An arginine-rich surface poses a chemical problem for a binder: its charged groups need partners or water, while the nonpolar patches between them need cover. The site here, on an ArsR family transcriptional regulator from Micromonosporaceae, spreads such a surface over helices, loops and strands. All structures and outcomes below are computed rather than measured, and real binding may differ.

The target sequence: MGPRHWAVLSVLAEHGVLHTGQVTTLLFGSRPAAARHLGALARAGLVWRFVHDDDPRHVAYYELSAAGAQALTARLREAGRAVPVALGRPGRGEFVVNEFFVGLAAHAGKDPRCQLFRWRRALEAAALLREHGVAEVRPSAYGVWIEGGRAVRFVLHVEHTAGAGALSGLAAPPQADVLLGGYRRAPRGVPVAAVLVLCPSVEREIEVRRGVAAAPLPVTVGTATLDRLFDASSAAEAIWAVTGAEGLRRLAEVGR

The starting design, a 64-residue minibinder: MKFSAEEAIEFAKNADALYQVLKPEEAKELFEEVLKILKENGLEDMYNNLVSFLKENGIEVKID

Predicted starting complex, target first:
């Protein structure tokens, strides 16, 4: 087991189910190298490989096995690390969150000034915030993005499309105060420069922006729509609306 | 240990994931070699980012 085999187990423990392309983008320079590492882990019983029955492309997905979680736990203890909350609670991952961060990693693969420095899923993000006195928020993830020597520490909130079909307005999303109110009393030293909200629609983004303007928070709030994110090459591009800004900002520009 | 320039780039970009699974002495040895290779190849931005990462995590490395 080399360092990259352990890193694969760590990313799967943190982010749940990932396919070969996502693992390649996150941890490897080539797909064959990723496939060899994933194959070795699968043969050792440390990860499960599966294909969705209805996927015409037969994309291979991987998740941490119970044996893989036990091996990783032992390794983290040998390294003197705290065992993350997420390790004992393997998740399926959230599609939008995974695409957000894998997109940043891909951007960094093409631009040496850029790096996805850190990515933590919802459980770890919430734990980090609680350790720093920020409670009563439901983050989707925590991240650190580096561009041109600037580090942006951010919390991501992904809002889901309402399940009520095409009807709008009747299932109005919560006010910004309910969504983000826990940040109102963020103490000094909390490692968050920006709170990012991915909105399912332009109408919802307008509602969030109005709420932030009416009741400003001690952190910078950047918003984007899911469409704007997926139309861009990555979340690093200028897709973020910020109060007082005349145009959309790059991720690196959101938190000061 | 010895790495190609391509491997050093990959390790630098994945420093957070590697750090979590490496013992402190393993991390120091790995990242000192990575920093050396990045400097030899003129990869200044990646070098500086890795130095900042190591300082944040309290990993003392020899910087030439």
């Amino acid at each position: 087991m080399g360092p990259r085999h352990w890193a694969v187990l760590s990313v799967l423990a943190e982010h749940g189910v990932l396919h070969t392309g996502q693992v390649t983008t996150l941890l490897f320079g080539s797909r064959p190298a990723a496939a060899r590492h994933l194959g070795a882990l699968a043969r050792a019983g440390l990860v499960w490989r599966f294909v969705h029955d209805d996927d015409p492309r037969h994309v291979a997905y991987y998740e941490l096995s119970a044996a893989g979680a036990q091996a990783l736990t032992a390794r983290l203890r040998e390294a003197g690390r705290a065992v993350p909350v997420a390790l004992g609670r393997p998740g399926r991952g959230e599609f939008v969150v995974n695409e957000f961060f894998v997109g940043l990693a891909a951007h960094a693969g093409k631009d040496p000034r850029c790096q996805l420095f850190r990515w933590r899923r919802a459980l770890e993000a919430a734990a980090l915030l609680r350790e720093h006195g920020v409670a009563e928020v439901r983050p989707s993830a925590y991240g650190v993005w580096i561009e041109g020597g600037r580090a942006v520490r951010f919390v991501l909130h992904v809002e889901h499309t309402a399940g009520a079909g095409a009807l709008s307005g009747l299932a109005a999303p919560p006010q910004a105060d309910v969504l983000l109110g826990g940040y109102r009393r963020a103490p000094r030293g909390v490692p968050v420069a920006a709170v990012l909200v991915l909105c399912p629609s332009v109408e919802r983004e307008i509602e969030v922006r109005r709420g932030v303007a009416a009741a400003p928070l001690p952190v910078t709030v950047g918003t984007a729509t899911l469409d704007r994110l997926f139309d861009a090459s990555s979340a690093a591009e200028a897709i973020w609306a910020v109060t007082g800004a005349e145009g959309l900002r790059r991720l690196a520009e959101v938190g000061r | 240990m010895k790495f190609s320039a391509e491997e050093a780039i990959e390790f630098a970009k994945n420093a957070d994931a590697l750090y979590q699974v490496l013992k402190p002495e393993e991390a120091k040895e790995l990242f000192e070699e990575v920093l050396k290779i990045l400097k030899e190849n003129g990869l200044e931005d990646m070098y500086n980012n890795l130095v900042s990462f190591l300082k944040e995590n309290g990993i003392e490395v020899k910087i030439d």

Each round makes one or two swaps in the binder and compares the result with the baseline, the best design so far. Swaps carry forward only where stated.

Round 1 makes F11→I and V21→P in the binder's first helix. F11 rests against the target's R4, while V21 touches its W6 and forms a backbone hydrogen bond to its R75. If these swaps are applied, binding is predicted to go down. No reliable pose emerges, so the new contacts are unknown. Proline may disturb the helix, but either swap could be responsible.

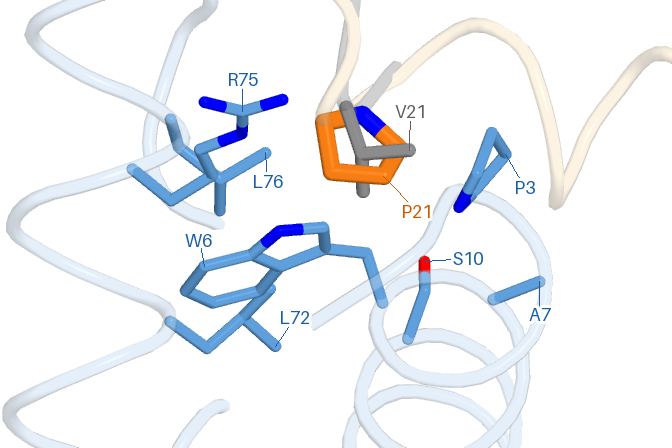
V21→P near target P3, W6 and R75, with the old side chain gray, the new one orange and target residues blue. Dashes in these pictures mark polar contacts in a single prediction; the text goes by what most predictions agree on, which may be fewer bonds.

Round 2 makes N49→S in the third helix, where the asparagine lies against the target's I146. If this goes ahead, the baseline is expected to remain the better binder. The variant cannot be placed with confidence; serine may simply be too short to fill the space.

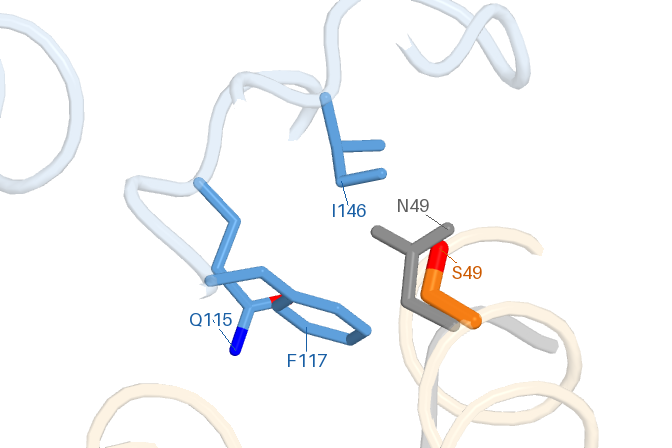
N49→S beside target Q115, F117 and I146.

Round 3 pairs E26→K with F53→L. E26, in the second helix, forms a salt bridge with the target's R75, and F53, in the third, sits on its F117. When both are introduced, predicted binding declines. Again the pose is uncertain. A reversed charge and a lost aromatic ring are both plausible causes.

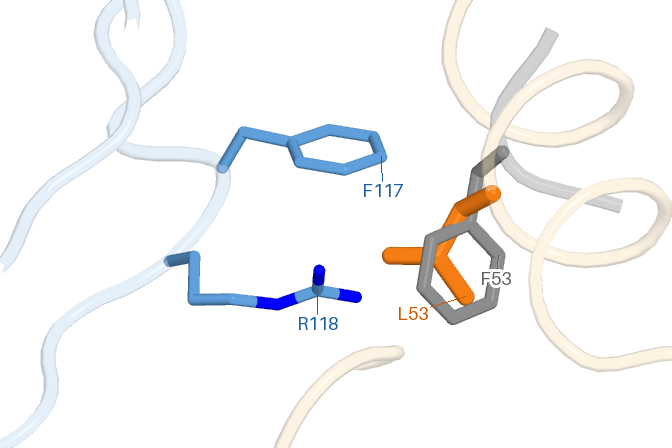
F53→L beside target F117 and R118.

Round 4 makes N57→E in the third helix, where the asparagine only grazes the target's R118. With this swap, binding is predicted to go up. E57 forms a salt bridge with R118, probably because glutamate brings both extra reach and a complementary charge. It joins the baseline.

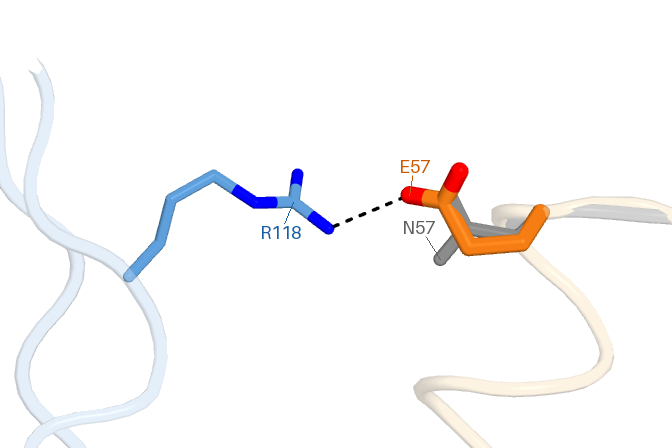
N57→E beside target R118.

Round 5 pairs Q20→K in the first helix with S52→L in the third. Q20 brushes the target's S10, L76, R81 and R120, and S52 scarcely reaches its F117. If these go ahead, the baseline is expected to be outperformed. K20 makes a salt bridge with target E14 and a backbone hydrogen bond to R81, although it sits near the like-charged R120. L52 covers F117, and the binder's D16 gains a hydrogen bond to the backbone of target W119. The new charge pair and the added nonpolar contact could each help, and both swaps are kept.

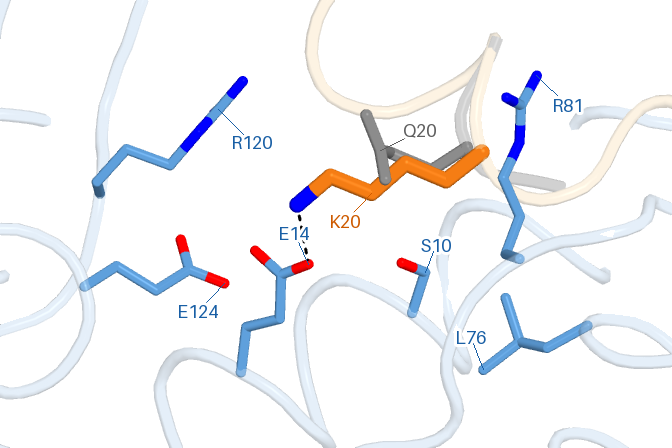
Q20→K among target S10, E14, R81 and R120.

Round 6 makes D16→S in the first helix. The aspartate bridges the target's R118 and R120 and hydrogen-bonds to its W119 backbone. When serine is introduced, predicted binding declines sharply. S16 manages only a hydrogen bond to the backbone of target F117, and contacts shift elsewhere, with the binder's F11 leaving R4. The aspartate appears to anchor the interface by pairing with two arginines at once.

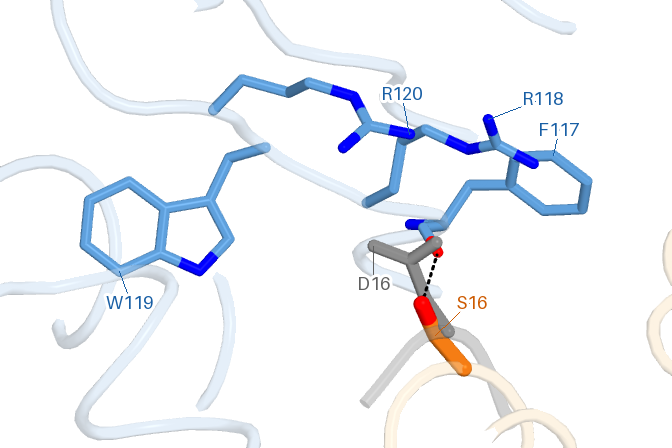
D16→S beside target F117, R118, W119 and R120.

Round 7 combines E26→K with E56→L. E26 pairs with the target's R75, while E56, in the third helix, lies on its F117 and bridges R118 and R153. If these are applied, binding is expected to go down. K26 finds no lasting partner, and L56 touches target A151 instead. Losing salt bridges in two places is the likely cost.

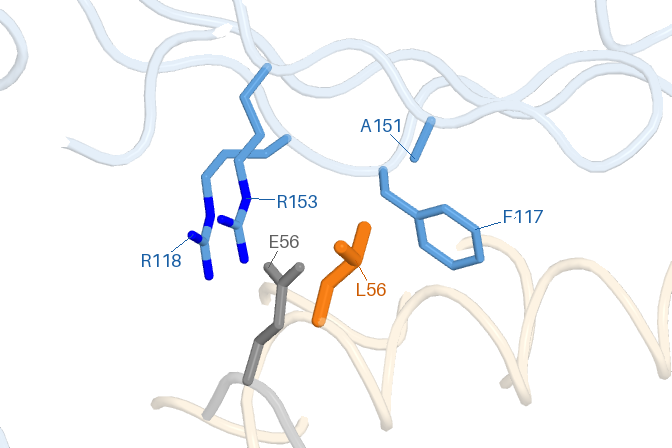
E56→L near target F117, R118, A151 and R153.

Round 8 makes D16→E and E57→N, both at acids that pair with the target's R118; D16 also holds R120 and the W119 backbone. If these go ahead, the baseline is predicted to be the better binder by far. E16 keeps both salt bridges but loses the backbone bond and its close fit against R118, and N57 hardly reaches that arginine. The drop exceeds the gain from round 4, hinting that length matters as well as charge at position 16.

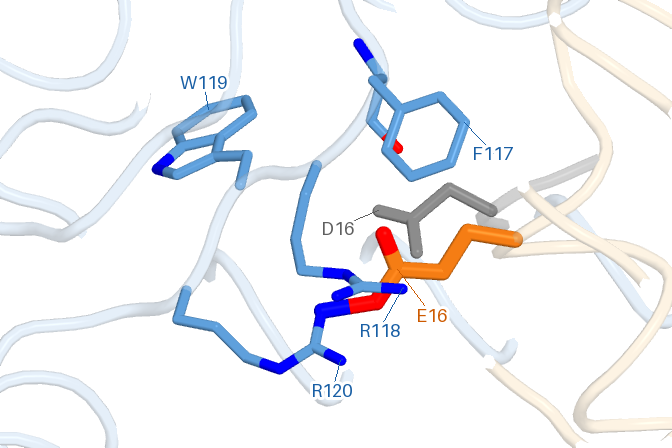
D16→E beside target R118, W119 and R120.

Round 9 pairs E10→I with F53→I. E10, in the first helix, forms a salt bridge with the target's R4 and a hydrogen bond to its G29 backbone, and F53 sits on F117. When both are introduced, modelled binding declines steeply. I10 lies against target L27, F28 and G29, and I53 against Q115, F117 and I146. Meanwhile the binder's N14, D16 and N49 each lose a hydrogen bond. The new nonpolar contacts may come at the price of a poorer fit around them.

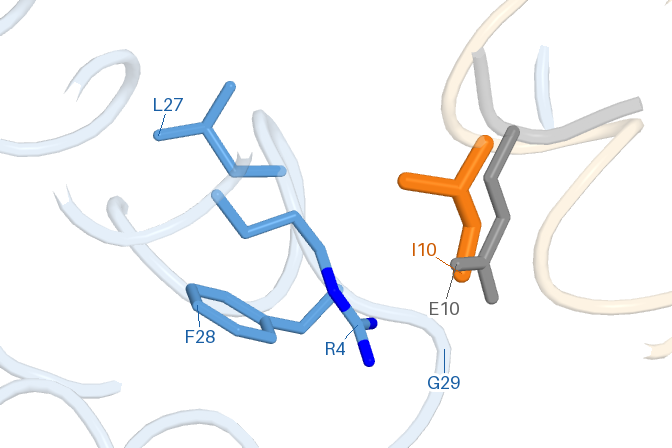
E10→I near target R4, L27, F28 and G29.

Round 10 makes Y19→Q in the first helix and L52→N in the third. Y19 leans on the target's R81 and bonds to it through the backbone, and L52 covers F117. With these swaps, binding is predicted to go down a long way. Q19 retains only the backbone bond, N52 has no steady contact, and the binder's D16 loses its bridge to R118. The smaller polar side chains probably leave both surfaces uncovered.

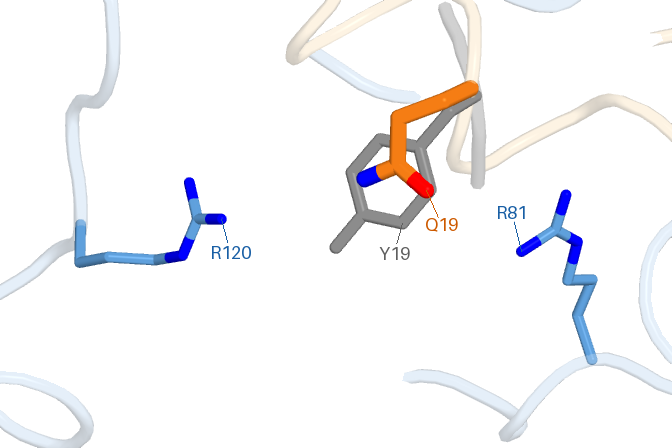
Y19→Q beside target R81 and R120.

Round 11 pairs A12→K with E56→K. A12, in the first helix, makes a backbone hydrogen bond to the target's Q115, and E56 bridges its R118 and R153. If these go ahead, the baseline is expected to stay the better binder. K12 touches and hydrogen-bonds to Q115, while the binder's K13 shifts from target A108 toward T25, L26 and F28. K56 still lies on F117 but puts a positive charge beside R153, so repulsion probably contributes.

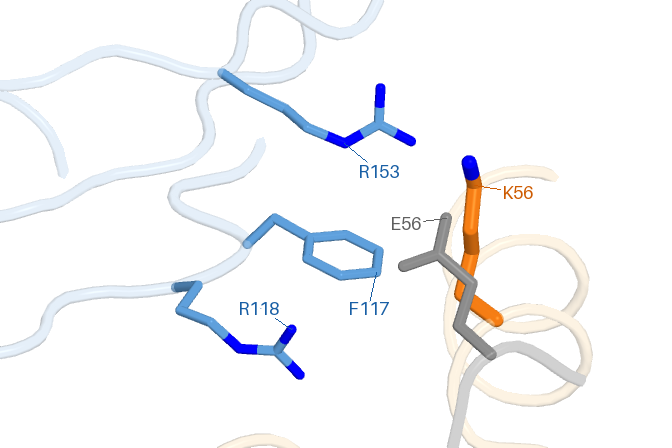
E56→K beside target F117, R118 and R153.

Round 12 makes E10→Q and A17→I, both in the first helix. E10 holds the target's R4 and G29 backbone, and A17 barely reaches its A7, S10, V11 and L27. When these are introduced, predicted binding improves. Q10 gives up the salt bridge and rests on target F28 and G29, while I17 settles against A7, V11 and L27. Filling that nonpolar patch is a plausible reason, though neither swap is tested alone. Both enter the baseline.

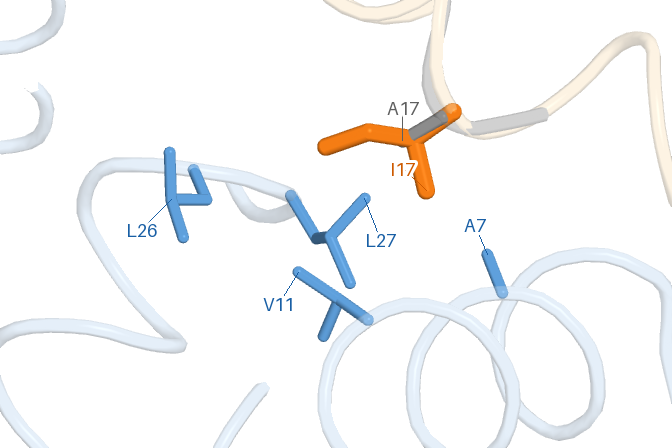
A17→I among target A7, V11, L26 and L27.

Round 13 pairs D16→W with N49→W. D16 engages the target's strand from F117 to R120, and N49 hydrogen-bonds to its Q115 and touches I146. If these are applied, binding is expected to go down sharply. W16 touches only F117, and W49 lies on target I146 and A151. The bulky rings apparently cannot repay the lost salt bridges and hydrogen bonds.

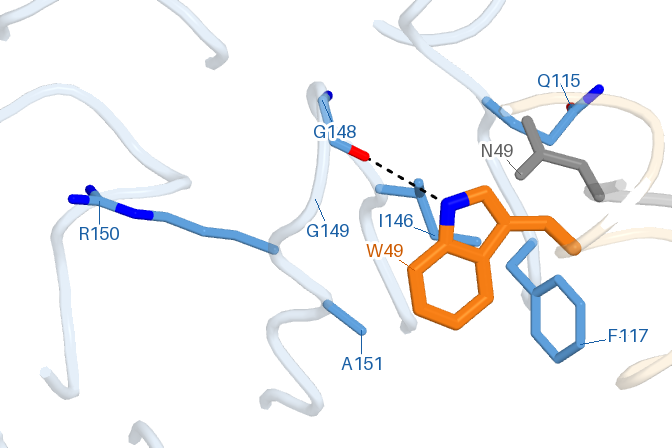
N49→W near target Q115, F117, I146 and A151.

Round 14 combines A12→K with D16→R. A12 bonds through its backbone to the target's Q115, and D16 pairs with its R118 and R120. If these go ahead, the baseline is predicted to be much the better binder. K12 only skims target C114 and Q115, and R16 lies against L116 and W119 with neither salt bridge. A positive charge seems ill suited to a spot flanked by arginines.

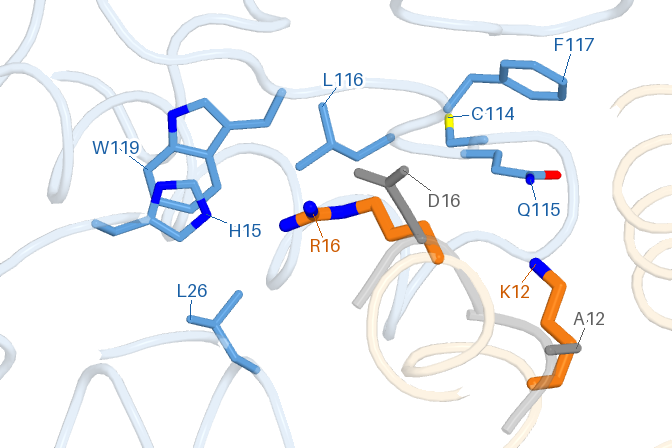
D16→R and A12→K near target C114, Q115, L116 and W119.

Round 15 makes K20→Q and E56→A. K20 pairs with the target's E14, and E56 contacts its F117, R118 and R153. When both are introduced, modelled binding declines. Q20 makes only a backbone hydrogen bond to target R81, and A56 loses touch with the target. The missing salt bridges probably outweigh any relief from removing a positive charge near R120.

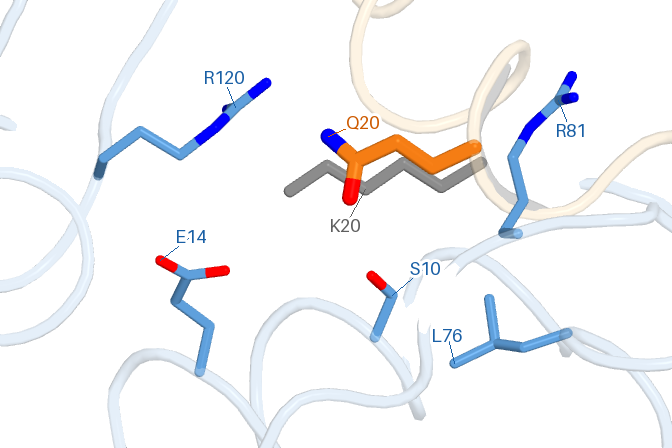
K20→Q among target S10, E14, R81 and R120.

Round 16 pairs L22→Q with E56→Q. L22, in the loop after the first helix, touches the target's P3, and E56 bridges its R118 and R153. With these swaps, binding is predicted to go down. Q22 keeps the P3 contact and adds a backbone hydrogen bond to target R81. Q56 only grazes its former partners, and the binder's D16 loses its bond to W119. Since glutamine is about the size of glutamate, the missing charge is a likely cause.

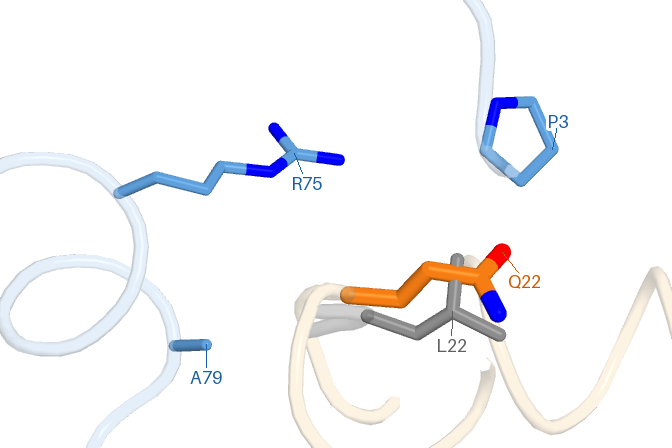
L22→Q near target P3, R75 and A79.

Round 17 makes K62→E in the binder's tail, where the lysine has no lasting contact with the target. If this goes ahead, the baseline is expected to be roughly matched. E62 finds no partner either, suggesting that added negative charge does little away from the interface. The baseline keeps K62.

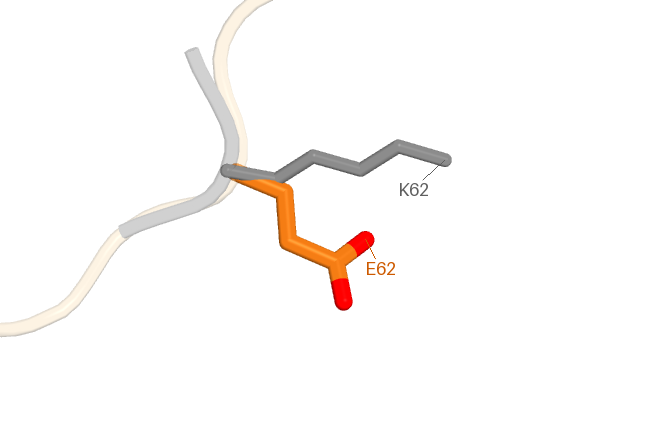
K62→E, with no target residue close enough to be drawn.

Round 18 pairs D16→V with F53→H. D16 bridges the target's R118 and R120, and F53 lies against its F117 and R118. When both are introduced, predicted binding declines steeply. V16 makes no steady contact, H53 touches only F117, and the binder's L52 and E56 both come off that ring. Losing the aspartate probably weighs heavily, though histidine may also loosen the nonpolar cluster.

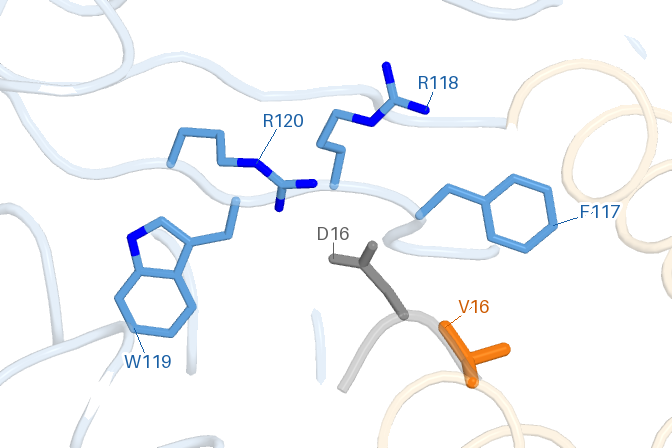
D16→V beside target F117, R118, W119 and R120.

The best design overall is the baseline from round 12, carrying E10→Q, A17→I, Q20→K, S52→L and N57→E. It is predicted to bind far better than the start, with a confidently modelled interface.

Its sequence: MKFSAEEAIQFAKNADILYKVLKPEEAKELFEEVLKILKENGLEDMYNNLVLFLKEEGIEVKID

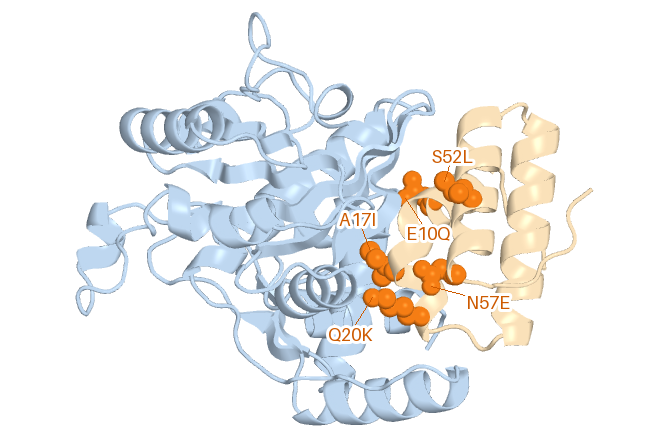
The whole final complex, with the target pale blue, the binder pale orange and side chains that differ from the start as orange spheres.

The predictions favor, above all, acids placed against the target's strand arginines. Binder position 16 wants aspartate, reaching R118, R120 and the W119 backbone; every design that replaces it fares far worse, even with glutamate. Glutamate suits position 57, facing R118, and position 56, facing R118 and R153. Of these three positions, only 16 and 57 are tested with single swaps.

Around these charges, the predictions favor close nonpolar cover: binder L52 and F53 on target F117, I17 on A7, V11 and L27, and Y19 along R81. The preferred polar partners are binder N49 at target Q115 and I146, K20 at E14, and E26 at R75, while position 10 accepts a neutral glutamine. Apart from N49, these preferences rest on paired swaps and are less certain. The changes to avoid are neutralizing or reversing the acids at 16, 26, 56 and 57, stripping the cover from F117, and trading established hydrogen bonds for bulk.